User: What is the target, and where does the binder sit on it?

Advisor: It is a bacterial protein containing a DUF721 domain. The site is largely helical, with a hydrophobic stretch beside a patch of histidine, arginine and lysine, and the binder is a 63-residue helical minibinder. The structures and binding outcomes here all come from computation, not from measurement.

User: The target sequence is: MSFDFVPLHSLLPKIIRKKELEPQFTGALMCHHFRKIVLDLWGEEALSFVCPISFKKGVLHVEVSTSAWAQQLEFKKRFLEEQLSVLCPSHAIQKWFIRINSTLSRPQNPFST

The starting binder is: SNYNLTEEEKEEIEELKERLIEAMDISREEGEELLRIIFVAFEGDARAIIQLMRDMLAKLENN

Predicted complex (target, then binder):
């Protein structure tokens, strides 16, 4: 057993809790893991067309560039929920909010090339 | 660990770090270590880290 008296590791988790920043931290972690799963499913270029915006109070907000991407997400919802539940077991997705934002990256249409 | 950050991302992270140190009322050493912990937890994903720092500042600075 080792003591870690380097105060930064023990203080910094406490600082997050003391400032009530857990929702911000867990929300960002959910979005980070979401991006990793998107990368694995569709490759790096998909990250320009599928953008996790926030995760708050069980609601995952995602913006996509086209209705085709929205349909891809709908098809993979159960898979995404399963993968995210493994990575973030205390923070289940209760609801999705998917919005089309045509101003996301426009250099290439990933389905027409 | 080796993280691939653009110069723009490095500059923004540094600016956000300074604002966080002030808003959280912590030492520079504590702020540096907090950022190291965040970088490890997020595997150097600059987009996620910047968004987290912005969200924390929005909470702390009351918008």
């Amino acid at each position: 057993m080792s003591f870690d008296f380097v105060p930064l590791h023990s203080l910094l988790p406490k600082i997050i809790r003391k400032k009530e920043l857990e929702p911000q931290f867990t929300g960002a972690l959910m979005c980070h893991h979401f991006r990793k799963i998107v990368l694995d499913l569709w490759g790096e270029e998909a990250l320009s067309f599928v953008c996790p915006i926030s995760f708050k109070k069980g609601v995952l907000h995602v913006e996509v560039s086209t209705s085709a991407w929205a349909q891809q997400l709908e098809f993979k919802k159960r898979f995404l929920e399963e993968q995210l539940s493994v990575l973030c077991p205390s923070h289940a997705i209760q609801k999705w909010f998917i919005r089309i934002n045509s101003t996301l990256s426009r250099p290439q249409n990933p389905f027409s090339t | 660990s080796n993280y691939n950050l653009t110069e723009e991302e490095k500059e923004e992270i540094e600016e956000l770090k300074e604002r966080l140190i002030e808003a959280m009322d912590i030492s520079r050493e504590e702020g540096e270590e907090l950022l190291r912990i965040i970088f490890v937890a997020f595997e150097g994903d600059a987009r996620a880290i910047i968004q987290l720092m912005r969200d924390m500042l929005a909470k702390l600075e009351n918008n």

Taking the best design so far as the baseline each time, do E30V, F42N and L60T together make this a weaker binder?

Advisor: Yes, far weaker by prediction, and the design has no reliable pose. In the baseline, binder Phe42 lies against target Phe25, Ala28, Leu29 and His32, Leu60 meets target Lys19 and Leu21, and Glu30 grazes target Leu11. Swapping that large ring for a small polar amide is the likeliest cause, though the mutations are not separated.

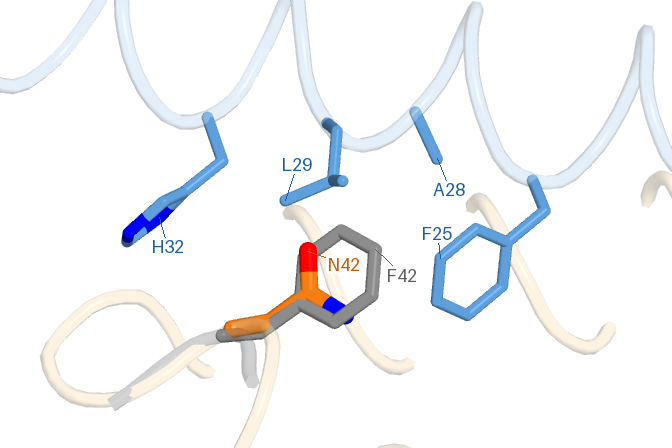
F42N laid onto the baseline pose beside target Phe25, Ala28, Leu29 and His32, with the old side chain gray, the new one orange and target residues blue. These views use one predicted model apiece and draw its polar contacts as dashes; some don't hold up in repeat predictions, and the text doesn't count them.

User: With E30V, E33F and E43H, is binding tightened or loosened?

Advisor: Loosened, by the look of the prediction. Binder Val30 only brushes target Ile15, and Phe33 meets target Leu8 as the glutamate did. In the binder's loop, His43 gives up the glutamate's hydrogen bond to target His32 and salt bridge to Lys36, which may be the main cost.

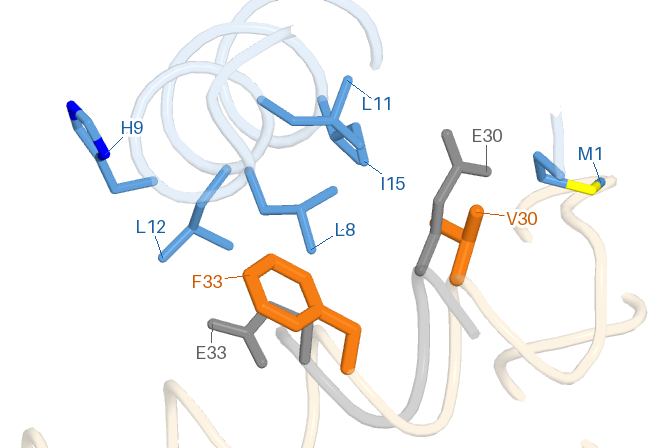
E33F and E30V near target Leu8, Leu11, Leu12 and Ile15.

User: What is your best estimate of whether D55I strengthens, weakens or preserves binding?

Advisor: It roughly preserves it, by this estimate. In the binder's third helix, Ile55 rests on target Gln24 as the aspartate did. Binder Asp45 loses its bonds to target His32 and Arg35 at no evident net cost. The starting design remains the baseline.

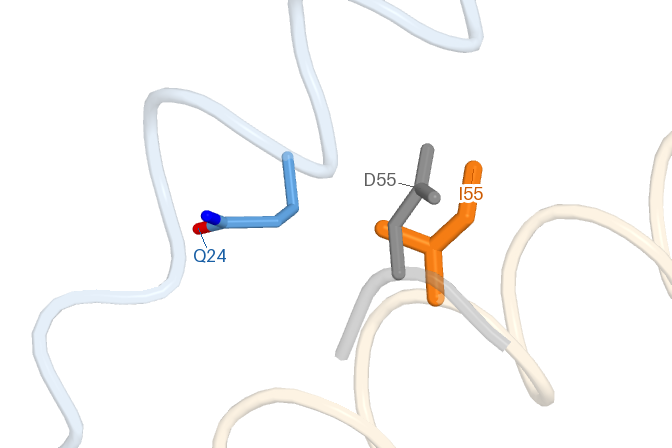
D55I beside target Gln24.

User: What outcome would you anticipate from I37F?

Advisor: A predicted improvement, so it becomes the baseline. In the binder's second helix, Ile37 touches target His9 and Leu12, whereas Phe37 reaches Leu12, Pro13 and Phe25. The larger ring plausibly covers more hydrophobic surface in this design. Binder Ile26 and Leu34 also gain contacts, with target Ile15 and Ile16 respectively.

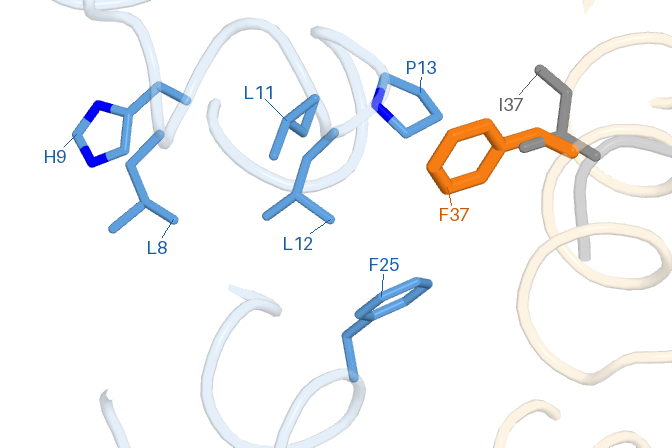
I37F among target Leu8, Leu12, Pro13 and Phe25.

User: How does the design with F42M and K59E compare with the baseline in affinity?

Advisor: It falls far short in the prediction. The pose shifts, and of the phenylalanine's target partners, binder Met42 keeps only His32. Glu59 meets target Gln24, losing the lysine's contact with Leu21 and hydrogen bond to the Glu20 backbone. A flexible methionine may be a poor substitute for a flat ring, but the charge reversal could also contribute.

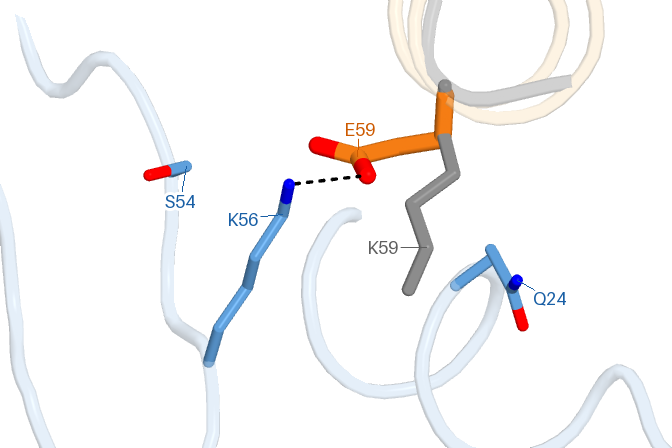
K59E, with the old binder laid onto the new pose, near target Gln24, Ser54 and Lys56.

User: Would L52A with D55I make the binder better?

Advisor: Probably, yes: predicted binding improves, and both are carried forward. Binder Leu52 lies against target Gln24, Phe25 and Ala28, while Ala52 just grazes Ala28. Ile55 now covers Gln24 and Ala28, binder Ala41 reaches target Phe25, and binder Met24 bonds through its backbone to target Lys19. The smaller residue may let the helices settle differently. D55I alone looks neutral on the starting design, but L52A is not tested alone, so the credit stays with the pair.

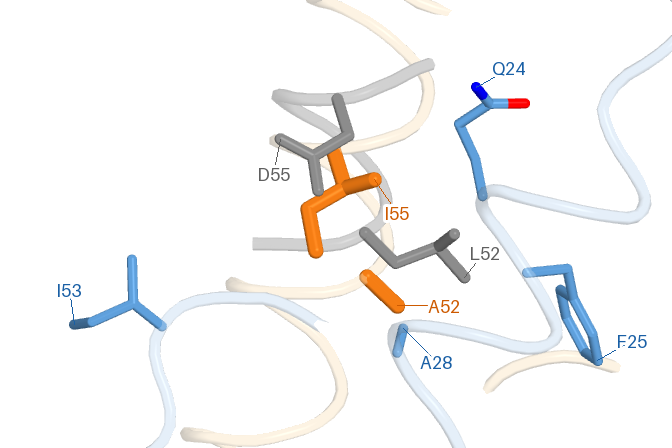
L52A and D55I near target Gln24, Phe25, Ala28 and Ile53.

User: Do A41V and A48N weaken binding?

Advisor: Yes, it is predicted to be weaker. Binder Val41 adds target Leu29 to its Phe25 contact, and Asn48 adds hydrogen bonds to target His32 and Arg35. However, binder Glu43 loses its bond to His32, and Asp45 its contact there. The larger side chains may disturb an existing fit.

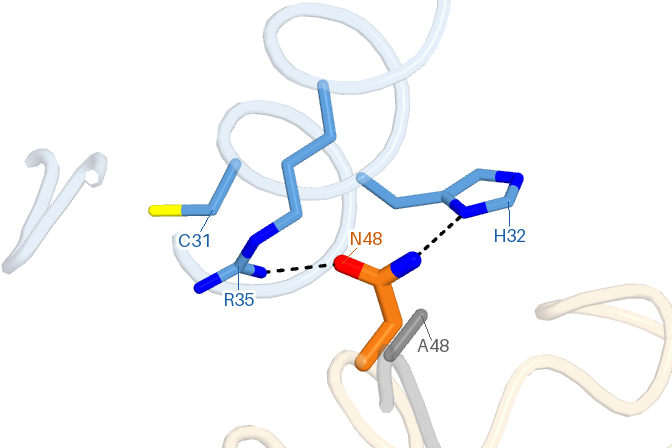
A48N beside target Cys31, His32 and Arg35.

User: Do E12T, E15R and K17H tighten or loosen binding?

Advisor: They tighten it in the prediction, and all three join the baseline. These positions in the binder's first helix have no lasting target contact before or after, and binder Leu60 even loses target Lys19. The contacts do not explain the gain.

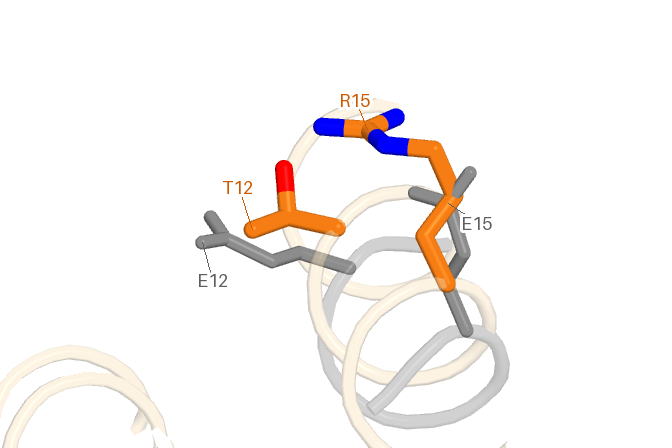
E15R and E12T, with no target residue close enough to be drawn.

User: What is your estimate for A48E with I55Y?

Advisor: The pair weakens binding greatly, by this estimate. Binder Glu48 adds a hydrogen bond to target His32 and a salt bridge to Arg35. Tyr55 keeps target Gln24 and Ala28 and bonds to the Ile53 backbone. Yet binder Ala41 leaves target Phe25, Asp45 leaves His32 and Arg47 leaves Arg35, so the added bulk may cost more than the bonds repay.

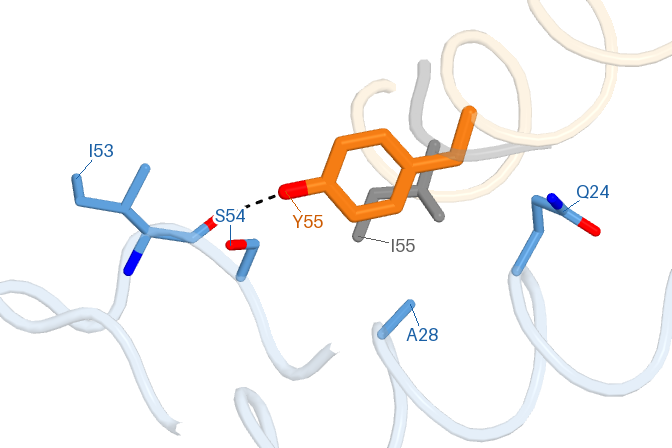
I55Y near target Gln24, Ala28, Ile53 and Ser54.

User: What would you anticipate from E43M?

Advisor: A large predicted decline. Binder Glu43 hydrogen-bonds to target His32 and pairs with Lys36, while the uncharged Met43 merely skims His32. Binder Ala41 also loses target Phe25. As a lone mutation, this is good evidence that the carboxylate suits the basic patch.

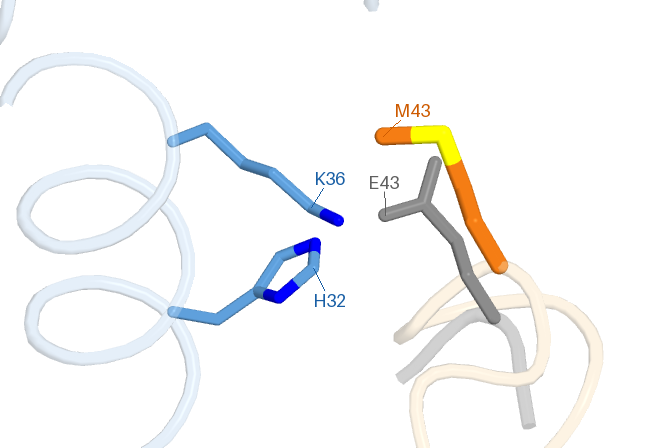
E43M beside target His32 and Lys36.

User: How does the design with M24G and A52I compare with the baseline?

Advisor: Its predicted affinity falls far short. Binder Met24 lies on target Lys19 and Leu21 and bonds to Lys19, whereas Gly24 hardly reaches Ile15 and Lys19. Ile52 gains target Phe25, but the pose moves and binder Gln51 loses target Cys31, Arg35 and Pro52. Lost packing at one position or crowding at the other could be responsible.

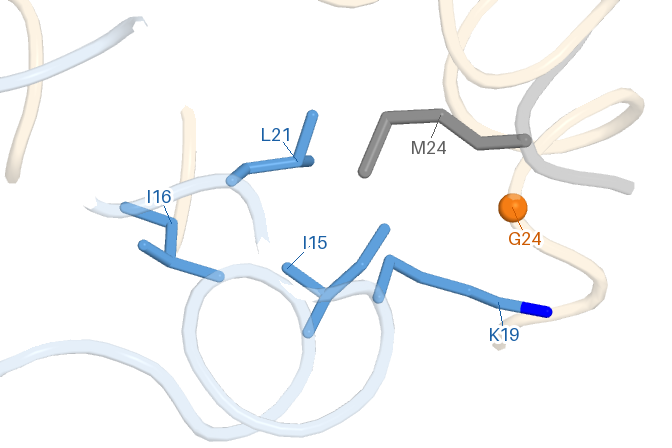
M24G near target Ile15, Ile16, Lys19 and Leu21.

User: Would V40I improve the binder?

Advisor: Probably not; predicted binding looks unchanged, so Val40 stays. Neither side chain holds a contact with the target from this spot in the second helix, so the extra carbon seems to add little.

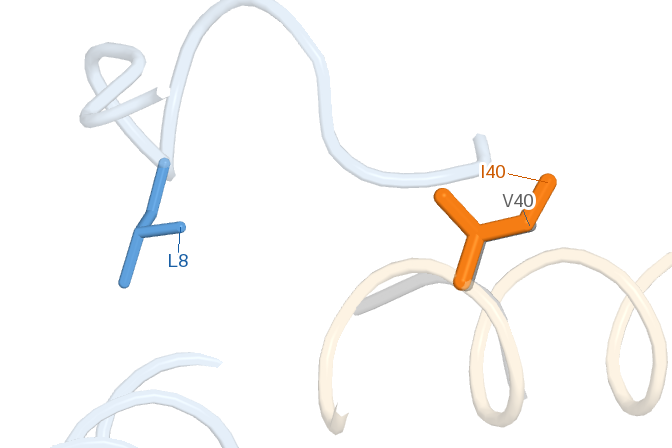
V40I near target Leu8.

User: Does F37I make it a weaker binder?

Advisor: No, predicted binding is about the same. Binder Phe37 by now touches target Leu8, Leu11, Leu12, Pro13 and Phe25, while Ile37 keeps only Pro13. Binder Glu30 gains target Ile15, but the contacts do not really explain the tie. The ring's earlier advantage seems to depend on the surrounding design. Phe37 stays in the baseline.

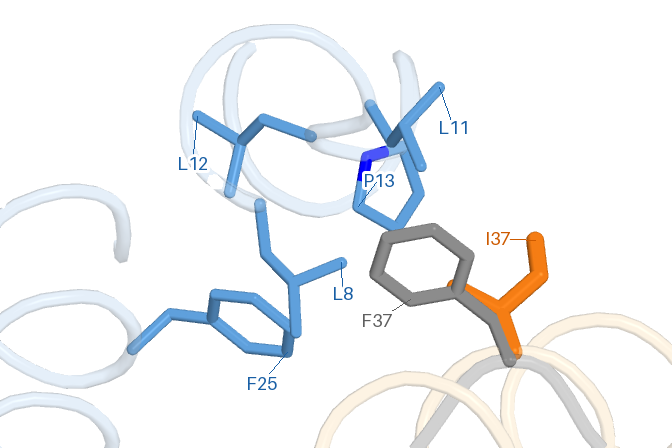
F37I among target Leu8, Leu11, Leu12, Pro13 and Phe25.

User: With L34P and A48L, is binding tightened or loosened?

Advisor: Greatly loosened, by the look of the prediction, with no dependable pose. In the baseline, binder Leu34 sits against target Ile15 and Ile16, and Ala48 against His32. Proline may disrupt the second helix, and leucine may crowd His32.

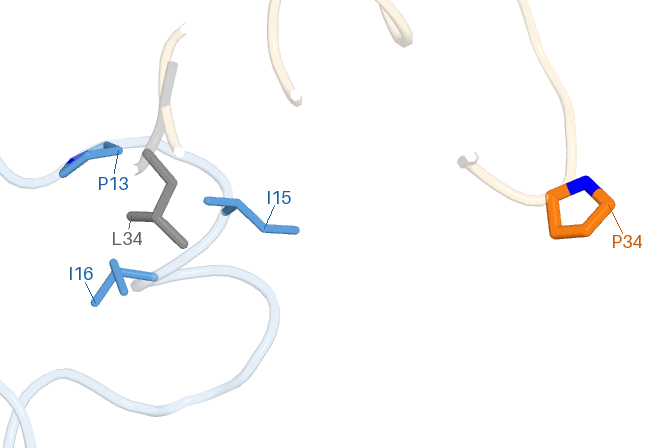
L34P laid onto the baseline pose near target Pro13, Ile15 and Ile16.

User: What is your best estimate for R47K with A52G?

Advisor: They weaken binding, by this estimate. Binder Arg47 lies against target Leu47 and Arg35, despite sharing the latter's charge, while Lys47 makes no lasting contact. Gly52 grazes target Ala28 as alanine does, but may destabilize the helix. Binder Gln51 also loses target Cys31 and its bond to the Ile53 backbone.

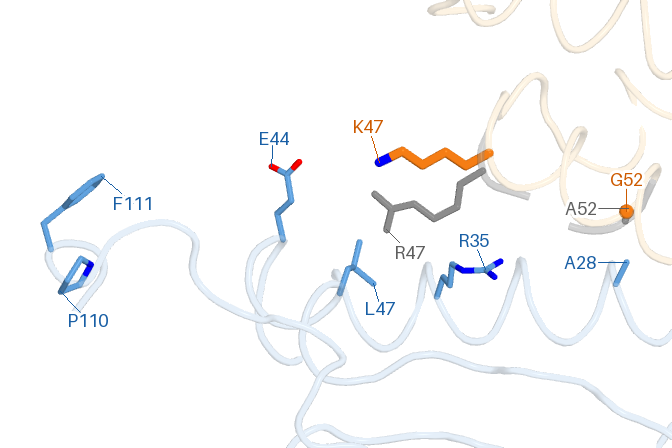
R47K and A52G near target Ala28, Arg35, Leu47 and Phe111.

User: What outcome would you anticipate from F42W?

Advisor: A steep predicted decline, leaving no trustworthy pose. Tryptophan is aromatic too, but may be too large for the space binder Phe42 fills among target Phe25, Ala28, Leu29 and His32. This single mutation suggests that shape matters here as well as hydrophobicity.

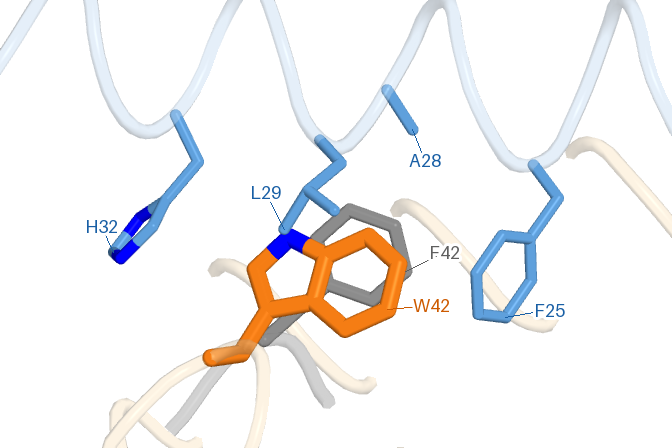
F42W beside target Phe25, Ala28, Leu29 and His32.

User: How does M24L compare with the baseline in affinity?

Advisor: It matches it closely in the prediction, so Met24 stays. Binder Leu24 keeps contact with target Lys19, trades Leu21 for Ile15 and lacks the backbone hydrogen bond. A similarly sized hydrophobic side chain appears to suffice.

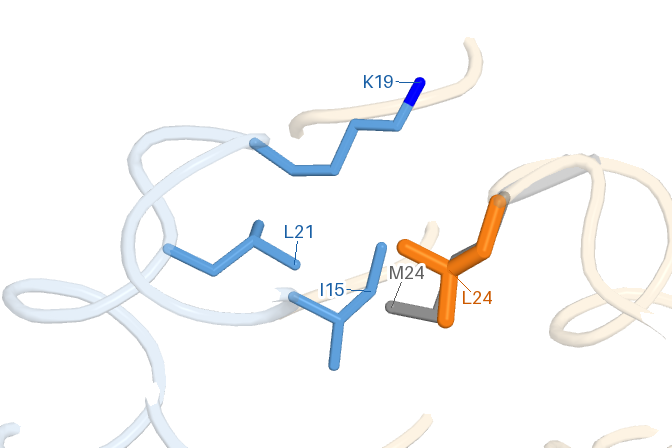
M24L, with the old binder laid onto the new pose, near target Ile15, Lys19 and Leu21.

User: Would F37Y, A41M and F42D make the binder better?

Advisor: Probably not; the prediction looks far worse, and no convincing pose emerges. In the baseline, all three binder positions touch target Phe25. The mutations bring a hydroxyl, extra bulk and a negative charge to that hydrophobic surface. Losing Phe42 is a strong suspect, but is not isolated here.

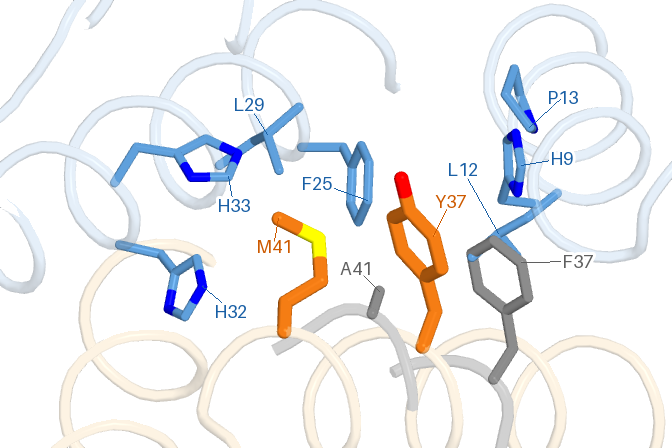
F37Y and A41M near target Leu12, Pro13, Phe25 and Leu29.

User: Which design is best overall?

Advisor: The one carrying E12T, E15R, K17H, I37F, L52A and D55I. It is predicted to bind far better than the start, with a confidently modelled interface.

Its sequence is: SNYNLTEEEKETIERLHERLIEAMDISREEGEELLRFIFVAFEGDARAIIQAMRIMLAKLENN

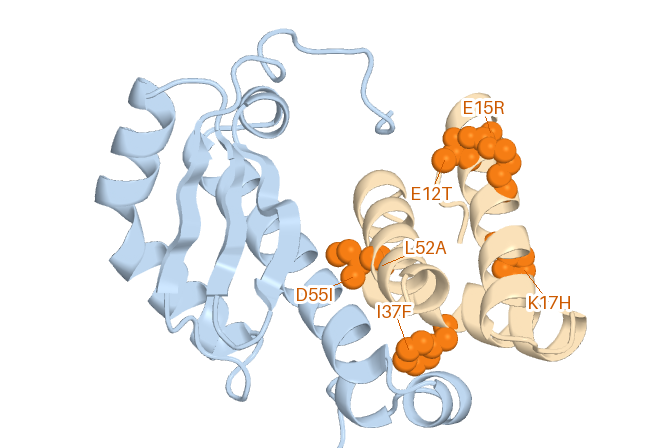
The whole final complex, with the target pale blue, the binder pale orange and side chains that differ from the start as orange spheres.

User: So what does this target want from a binder?

Advisor: The predictions favor phenylalanine at binder position 42, against target Phe25, Ala28, Leu29 and His32, and glutamate at 43, facing His32 and Lys36. Replacing either on its own is very costly in the models.

Around them, the favored design has hydrophobic side chains: methionine or leucine at 24 by target Lys19, leucine at 34 on Ile15 and Ile16, phenylalanine or isoleucine at 37 near Pro13, and isoleucine at 55 on Gln24 and Ala28. It keeps alanine at 41, 48 and 52, while binder Arg47 and Gln51 meet the region around target Arg35.

The predictions disfavor designs that enlarge those alanines or put proline or glycine in the helices, though this evidence comes from combined mutations. They also caution against adding polar bonds at the expense of the existing fit.